# Antibody Fv variants against a RelE/ParE family toxin

The target was a type II toxin-antitoxin system RelE/ParE family toxin from Actinomycetes.

Target sequence: MSDTWRWEYDPDEAHVVAGLPSHLIGEVERIASELVDLATMGVDVTDLGKGPHPGVPGGLRRLGIGGDGWLYFLAMPRLRLIVITRVIPPYEDL

Starting Fv, with VH and VL each numbered sequentially: VH: QVQLVQSGAEVKKPGASVKVSCKAFGYTFTLYLIHWVRQAPGQGLEWVGWILTHSGLINYAQKFQGRVTMTRDTSISTAYMELSRLRSDDTAVYYCARHIVGHRYLDIWGQGTMVTVSS VL: DIQMTQSPSSVSASVGDRVTIACRASESVSNNLNWYQQRPGKAPQLLIYVASNLESGVPSRFSGSGSGTDFTLTINSLQPEDFATYYCQQTANLRGTFGGGTKLEIK

All structures and changes in binding were predicted by computation, and none was checked experimentally.

Round 1. VH H54D/H99G replaced His54, which lay against target Asp47, and His99, which hydrogen-bonded to target Glu34. The variant came out far behind the starting baseline in the prediction. No reliable pose emerged. Asp54 may have been repelled by Asp47, and glycine had no side chain to offer Glu34.

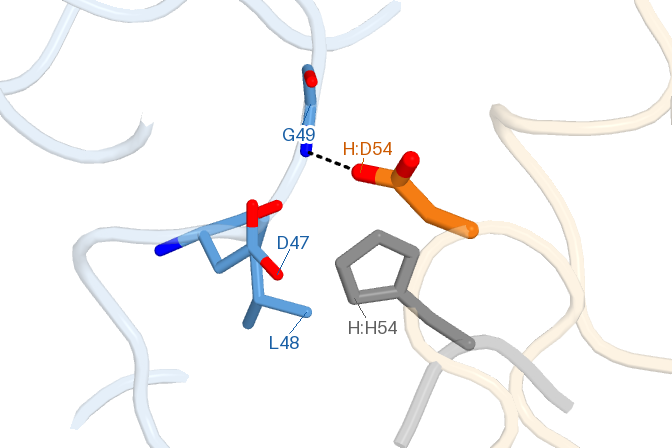
VH H54D near target Asp47, Leu48 and Gly49, with the old side chain gray, the new one orange and target residues blue. Here and below, any dashes link polar atoms that lie close in one sampled model; the description keeps to bonds found in a majority of the models.

Round 2. VH W50Y/H103K changed Trp50, which covered target Leu38 and Met41, and His103, which hydrogen-bonded to target Glu27. The predicted effect was strongly negative. The Fv could not be placed with confidence. A smaller ring may have covered the nonpolar pair less well, although neither replacement was tested alone.

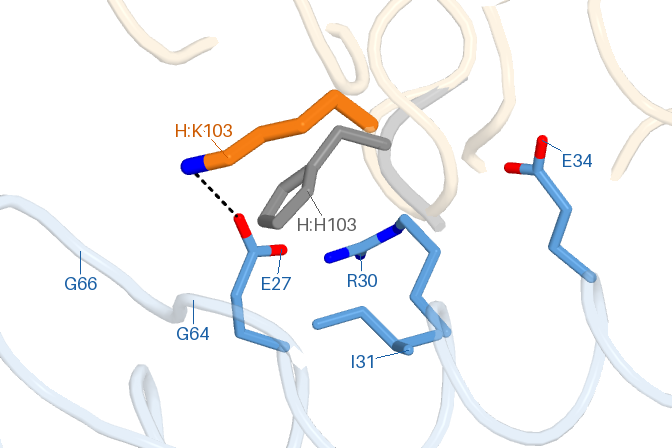
VH H103K with target Glu27, Arg30, Ile31 and Glu34.

Round 3. VH G102Y was paired with VL L94N. The Gly102 backbone had hydrogen-bonded to target Glu34, and Leu94 had rested on target Glu34, Asp37 and Leu38. The modelled interaction became much weaker, with no dependable pose. Crowding by tyrosine and loss of leucine's nonpolar surface were both plausible causes.

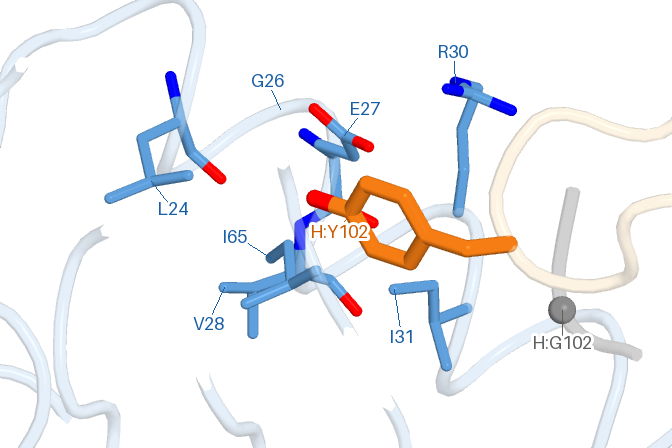
VH G102Y laid onto the baseline pose, with target Glu27, Arg30 and Ile31.

Round 4. VH W50L/H99N/R104Y replaced Trp50, on target Leu38 and Met41, and His99, bonded to target Glu34. It also removed Arg104, which hydrogen-bonded to target Ser33 and formed salt bridges with Glu34 and Asp37. The prediction put this variant far behind. Its contacts were unresolved, but losing a positive charge beside acidic residues probably contributed.

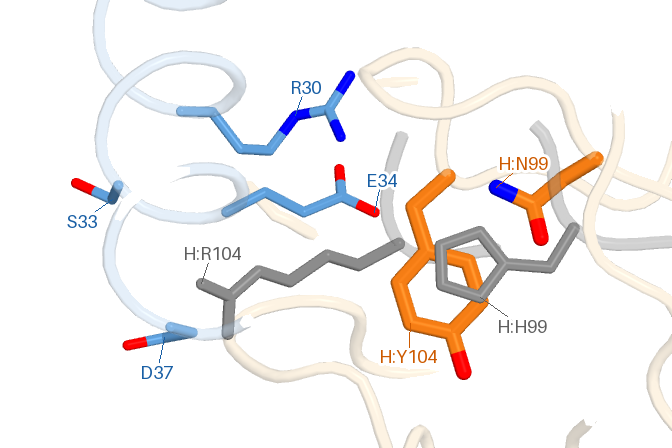
VH H99N/R104Y with target Arg30, Ser33, Glu34 and Asp37.

Round 5. VH H54N was combined with VL N32Y. His54 had lain against target Asp47, while Asn32 had no consistent partner. The predicted effect was positive, and the variant became the baseline. Asn54 hydrogen-bonded to the Asp47 backbone, and Tyr32 reached target Arg30. Either the amide's bond or the larger side chain's packing could explain the gain.

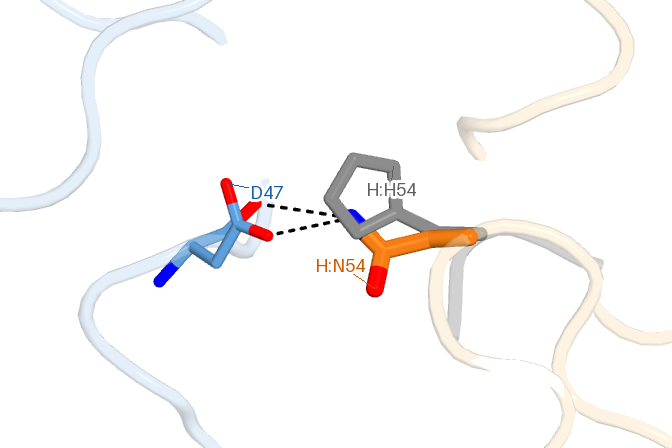
VH H54N with target Asp47.

Round 6. VH G102Q and VL V50A altered Gly102, backbone-bonded to target Glu34, and Val50, which touched target Arg30. The modelled interaction weakened sharply. No pose was trustworthy. Glutamine may not have fitted the space that glycine occupied, though its effect could not be separated from that of the VL replacement.

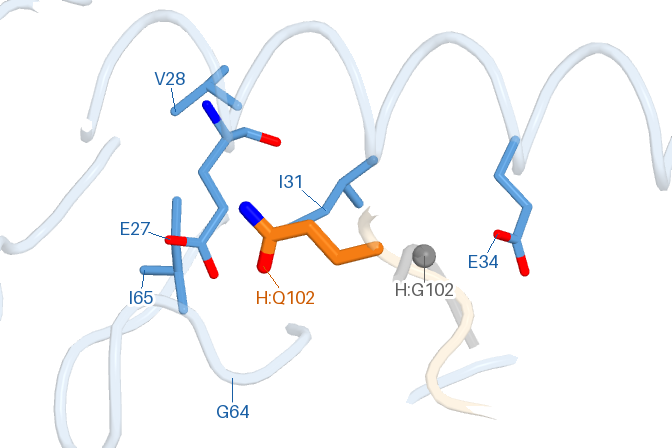
VH G102Q laid onto the baseline pose, with target Glu27, Ile31 and Glu34.

Round 7. VH N54D accompanied VL V50A/G96A. Asn54 had bonded to the target Asp47 backbone, Val50 had touched target Arg30, and Gly96 had no lasting contact. The variant came out behind in the prediction. Ala50 still met Arg30 and Ala96 remained unengaged, but Asp54 lost its partner. VL Leu94 gained target Met41, while VH His103 stopped packing against target Glu27. A likely cause was that aspartate cannot donate asparagine's hydrogen bond and brings like charge near Asp47.

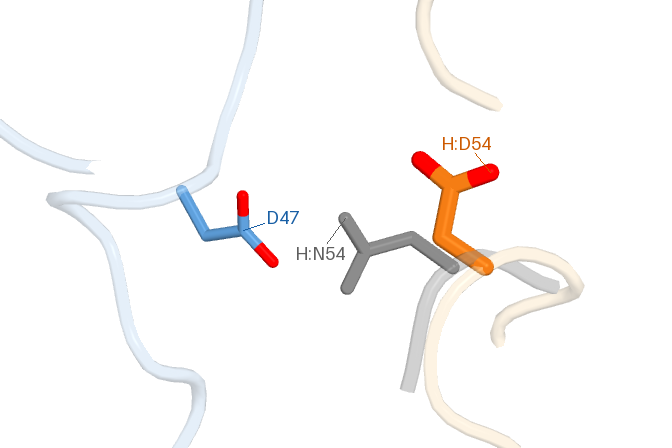
VH N54D with target Asp47.

Round 8. VH L57Y/G102N replaced Leu57, which sat against target Val43, and Gly102, the backbone partner of target Glu34. A large negative effect was predicted, and the binding mode was uncertain. A side chain at position 102 was again suspect, although the bulkier Tyr57 may also have interfered.

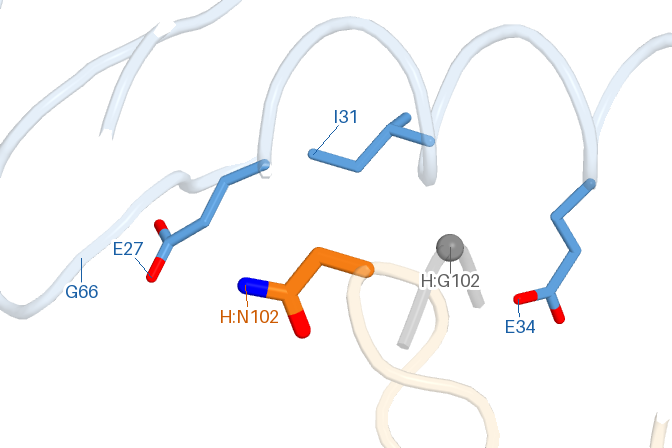
VH G102N with target Glu27, Ile31, Glu34 and Gly66.

Round 9. VH H99R/H103Y exchanged His99, bonded to target Glu34, and His103, which in this baseline lay against target Glu27 and Ile31. The variant fell far behind in the prediction and gave no reliable contacts. Arginine suited Glu34 in charge, so the larger size of either new residue may have been the obstacle.

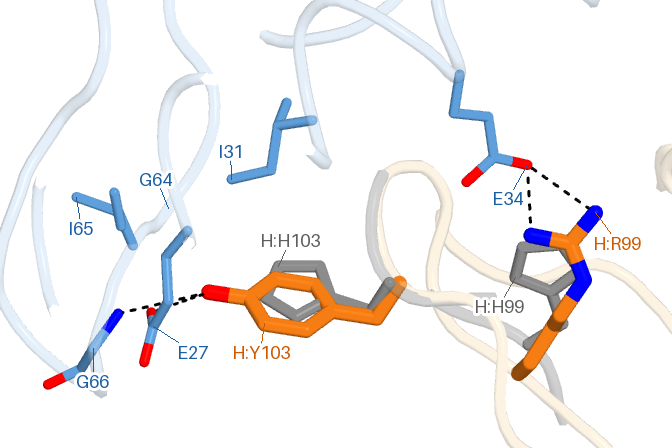
VH H99R/H103Y with target Glu27, Ile31 and Glu34.

Round 10. VH N54K/V101R/H103G changed Asn54, bonded to target Asp47, and His103, against target Glu27 and Ile31. Val101 had only grazed target Glu34, Leu35, Leu38 and Leu48. The modelled interaction was much weaker, and the pose was undetermined. Arg101 may have forced a charge among leucines while the other replacements removed useful contacts.

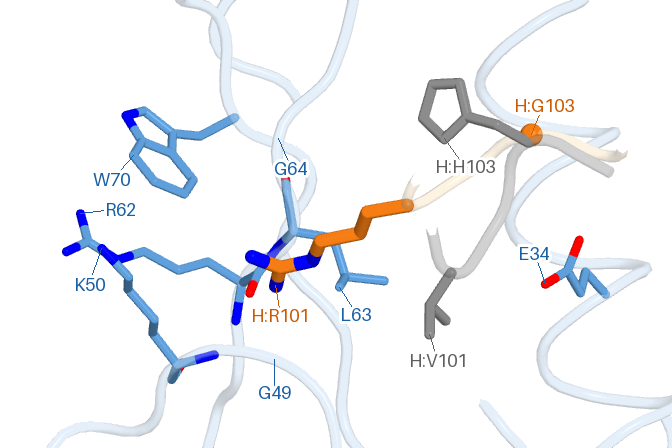
VH V101R/H103G laid onto the baseline pose, with target Glu34, Lys50, Arg62 and Leu63.

Round 11. VH N54Q/G102A/R104E altered Asn54 at target Asp47, Gly102 at target Glu34, and Arg104 at target Ser33, Glu34 and Asp37. The predicted effect was strongly negative. No convincing complex formed. Glutamate would be expected to turn the salt bridges into repulsion, although the other replacements may have added to the loss.

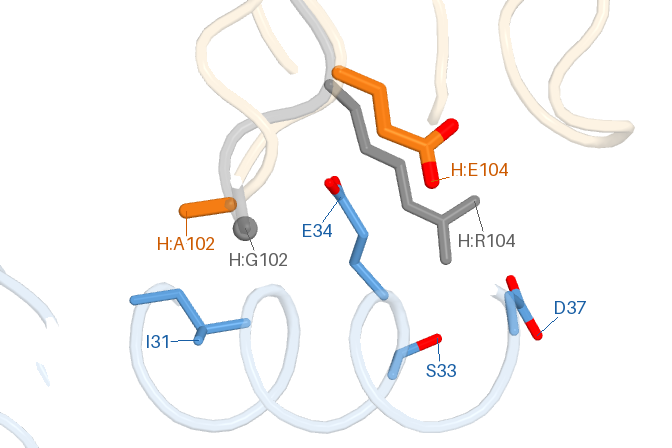
VH G102A/R104E laid onto the baseline pose, with target Ile31, Ser33, Glu34 and Asp37.

Round 12. VH W50F/R104N replaced the tryptophan over target Leu38 and Met41 and the arginine bridging target Glu34 and Asp37. The prediction left the variant far behind, without a settled pose. Phenylalanine offers less surface than tryptophan, and asparagine lacks arginine's reach and charge, so both parts of this helical site may have suffered.

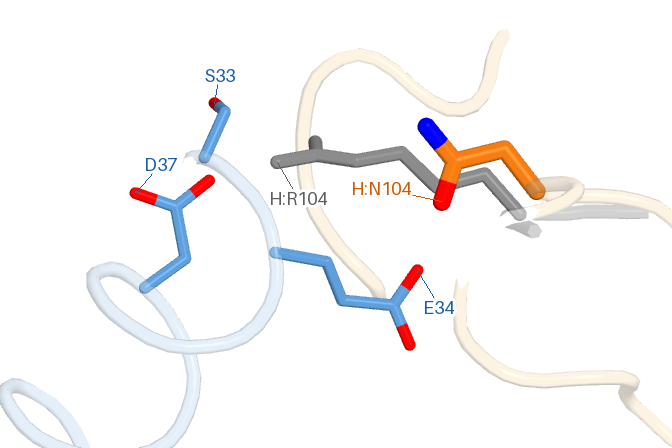
VH R104N laid onto the baseline pose, with target Ser33, Glu34 and Asp37.

Round 13. VH L57I/V101I changed Leu57, against target Val43, and Val101, in light contact with target Glu34, Leu35, Leu38 and Leu48. The modelled interaction grew stronger, and both replacements entered the baseline. Ile57 kept Val43, and Ile101 extended the light contacts to target Leu63, while VH His103 lost its packing against target Glu27. The extra methyl group at 101 may have filled the leucine-lined space better, though the altered branching at 57 could also have helped.

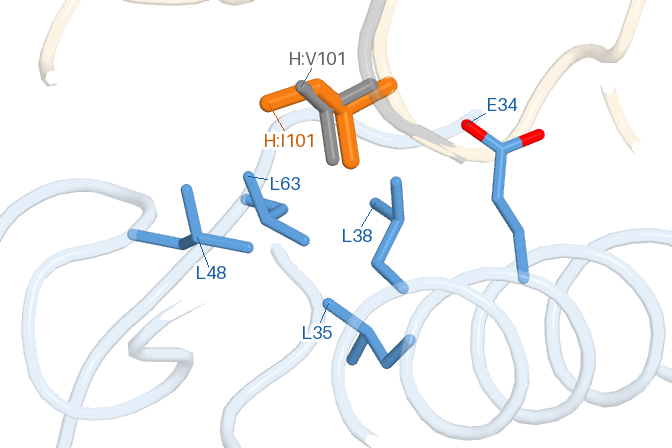
VH V101I with target Glu34, Leu35, Leu38, Leu48 and Leu63.

Round 14. VL Y32L/V50A/T91N replaced Tyr32 and Val50, both against target Arg30, and Thr91, which had no regular partner. Tyr32 by now also hydrogen-bonded to target Ser33. The variant came out ahead in the prediction and became the baseline. Leu32 and Ala50 both retained Arg30, and Asn91 made no stable contact. The tyrosine's bond disappeared, but VH Arg104 gained one to the Ser33 backbone. Smaller VL side chains may have let Arg104 settle more closely, although no single replacement could be credited.

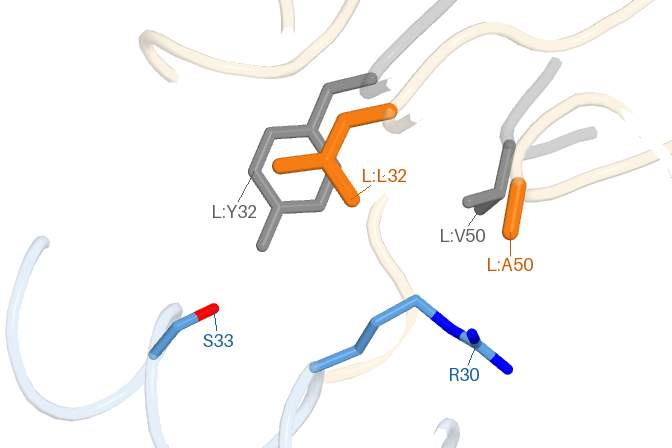
VL Y32L/V50A with target Arg30 and Ser33.

Round 15. VH H99N was joined by VL Y49D/A92R. His99 had bonded to target Glu34, while framework Tyr49 brushed target Arg30 and Ala92 brushed target Asp37. The predicted effect was large and negative, leaving the placement uncertain. The new charges looked complementary to their target neighbours, but may have fitted poorly or failed to offset the loss of histidine.

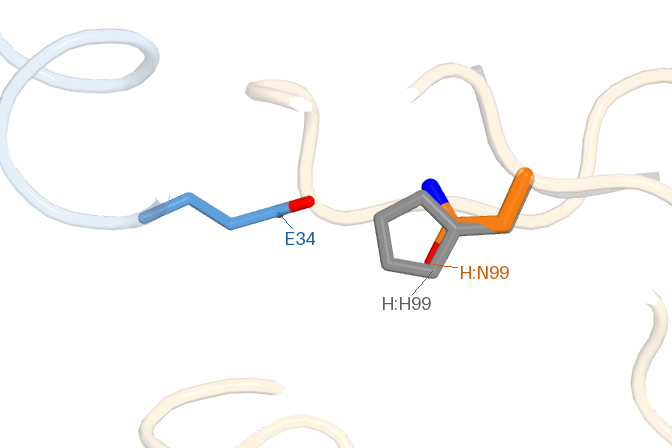
VH H99N laid onto the baseline pose, with target Glu34.

Round 16. VH I100V/G102L changed Ile100, which just reached target Glu34, and Gly102, whose backbone bonded to it. The modelled interaction weakened greatly, and no credible pose was found. Because the replacement at 100 was conservative, crowding or backbone strain from Leu102 seemed the likelier cause.

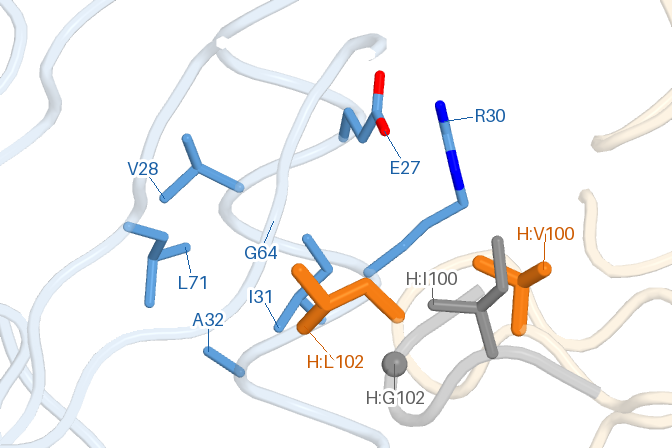
VH I100V/G102L laid onto the baseline pose, with target Glu27, Val28, Arg30 and Ile31.

Round 17. VH L31K/G102Y replaced Leu31, which rested on target Gly49 and Lys50, and Gly102, bonded to target Glu34. The variant finished far behind in the prediction. The Fv adopted a different pose, in which Lys31 had no persistent contact and Tyr102 hydrogen-bonded to target Asp37 and lay against Met41. The shift suggested that the original arrangement could not accommodate these replacements.

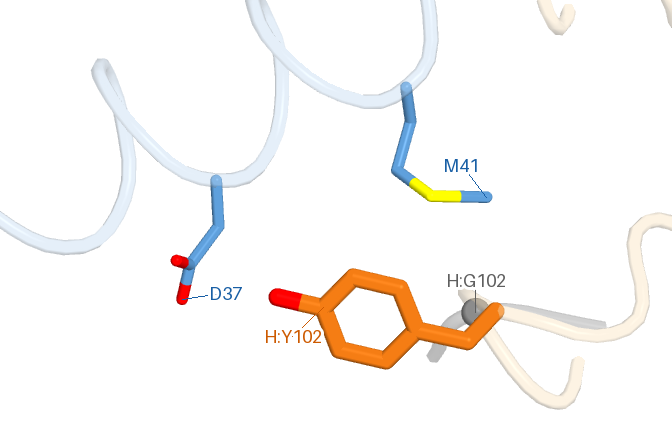
VH G102Y with target Asp37 and Met41, the baseline binder laid onto the new pose.

The best design came from round 14 and was far ahead of the start in the prediction, with a confidently modelled interface. It carried VH H54N/L57I/V101I and VL N32L/V50A/T91N.

Final Fv: VH: QVQLVQSGAEVKKPGASVKVSCKAFGYTFTLYLIHWVRQAPGQGLEWVGWILTNSGIINYAQKFQGRVTMTRDTSISTAYMELSRLRSDDTAVYYCARHIIGHRYLDIWGQGTMVTVSS VL: DIQMTQSPSSVSASVGDRVTIACRASESVSNLLNWYQQRPGKAPQLLIYAASNLESGVPSRFSGSGSGTDFTLTINSLQPEDFATYYCQQNANLRGTFGGGTKLEIK

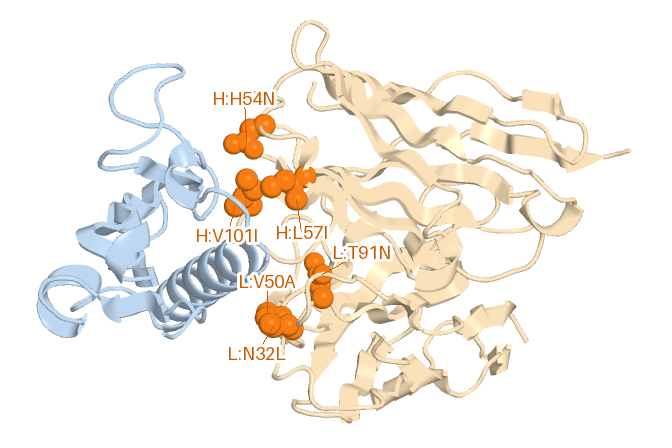
The final complex, with the target pale blue, the binder pale orange and side chains that differ from the start as orange spheres.

The predictions favored a binder centred on the target helix bearing Glu34 and Asp37. VH Arg104 supplied a long, positive side chain for both acids and also bonded to target Ser33, while VH His99 and the VH Gly102 backbone hydrogen-bonded to Glu34. Beside them, the broad ring of VH Trp50 covered target Leu38 and Met41. Every variant that altered one of these four positions fell far behind, although each carried more than one replacement.

Around this core, the predictions favored mostly aliphatic packing: VH Ile101 on target Leu48 and Leu63, VH Leu52 and Ile57 on target Val43, VH Leu31 on target Gly49 and Lys50, and VL Leu94 along the helix. VL Leu32 and Ala50 sufficed against target Arg30, and a neutral amide at VH 54 suited the target Asp47 backbone. The changes to avoid, as far as combined replacements could show, were a side chain at VH 102, loss of the positive charge at VH 104, a smaller residue at VH 50, an acid at VH 54, and charged or polar groups at the hydrophobic contacts.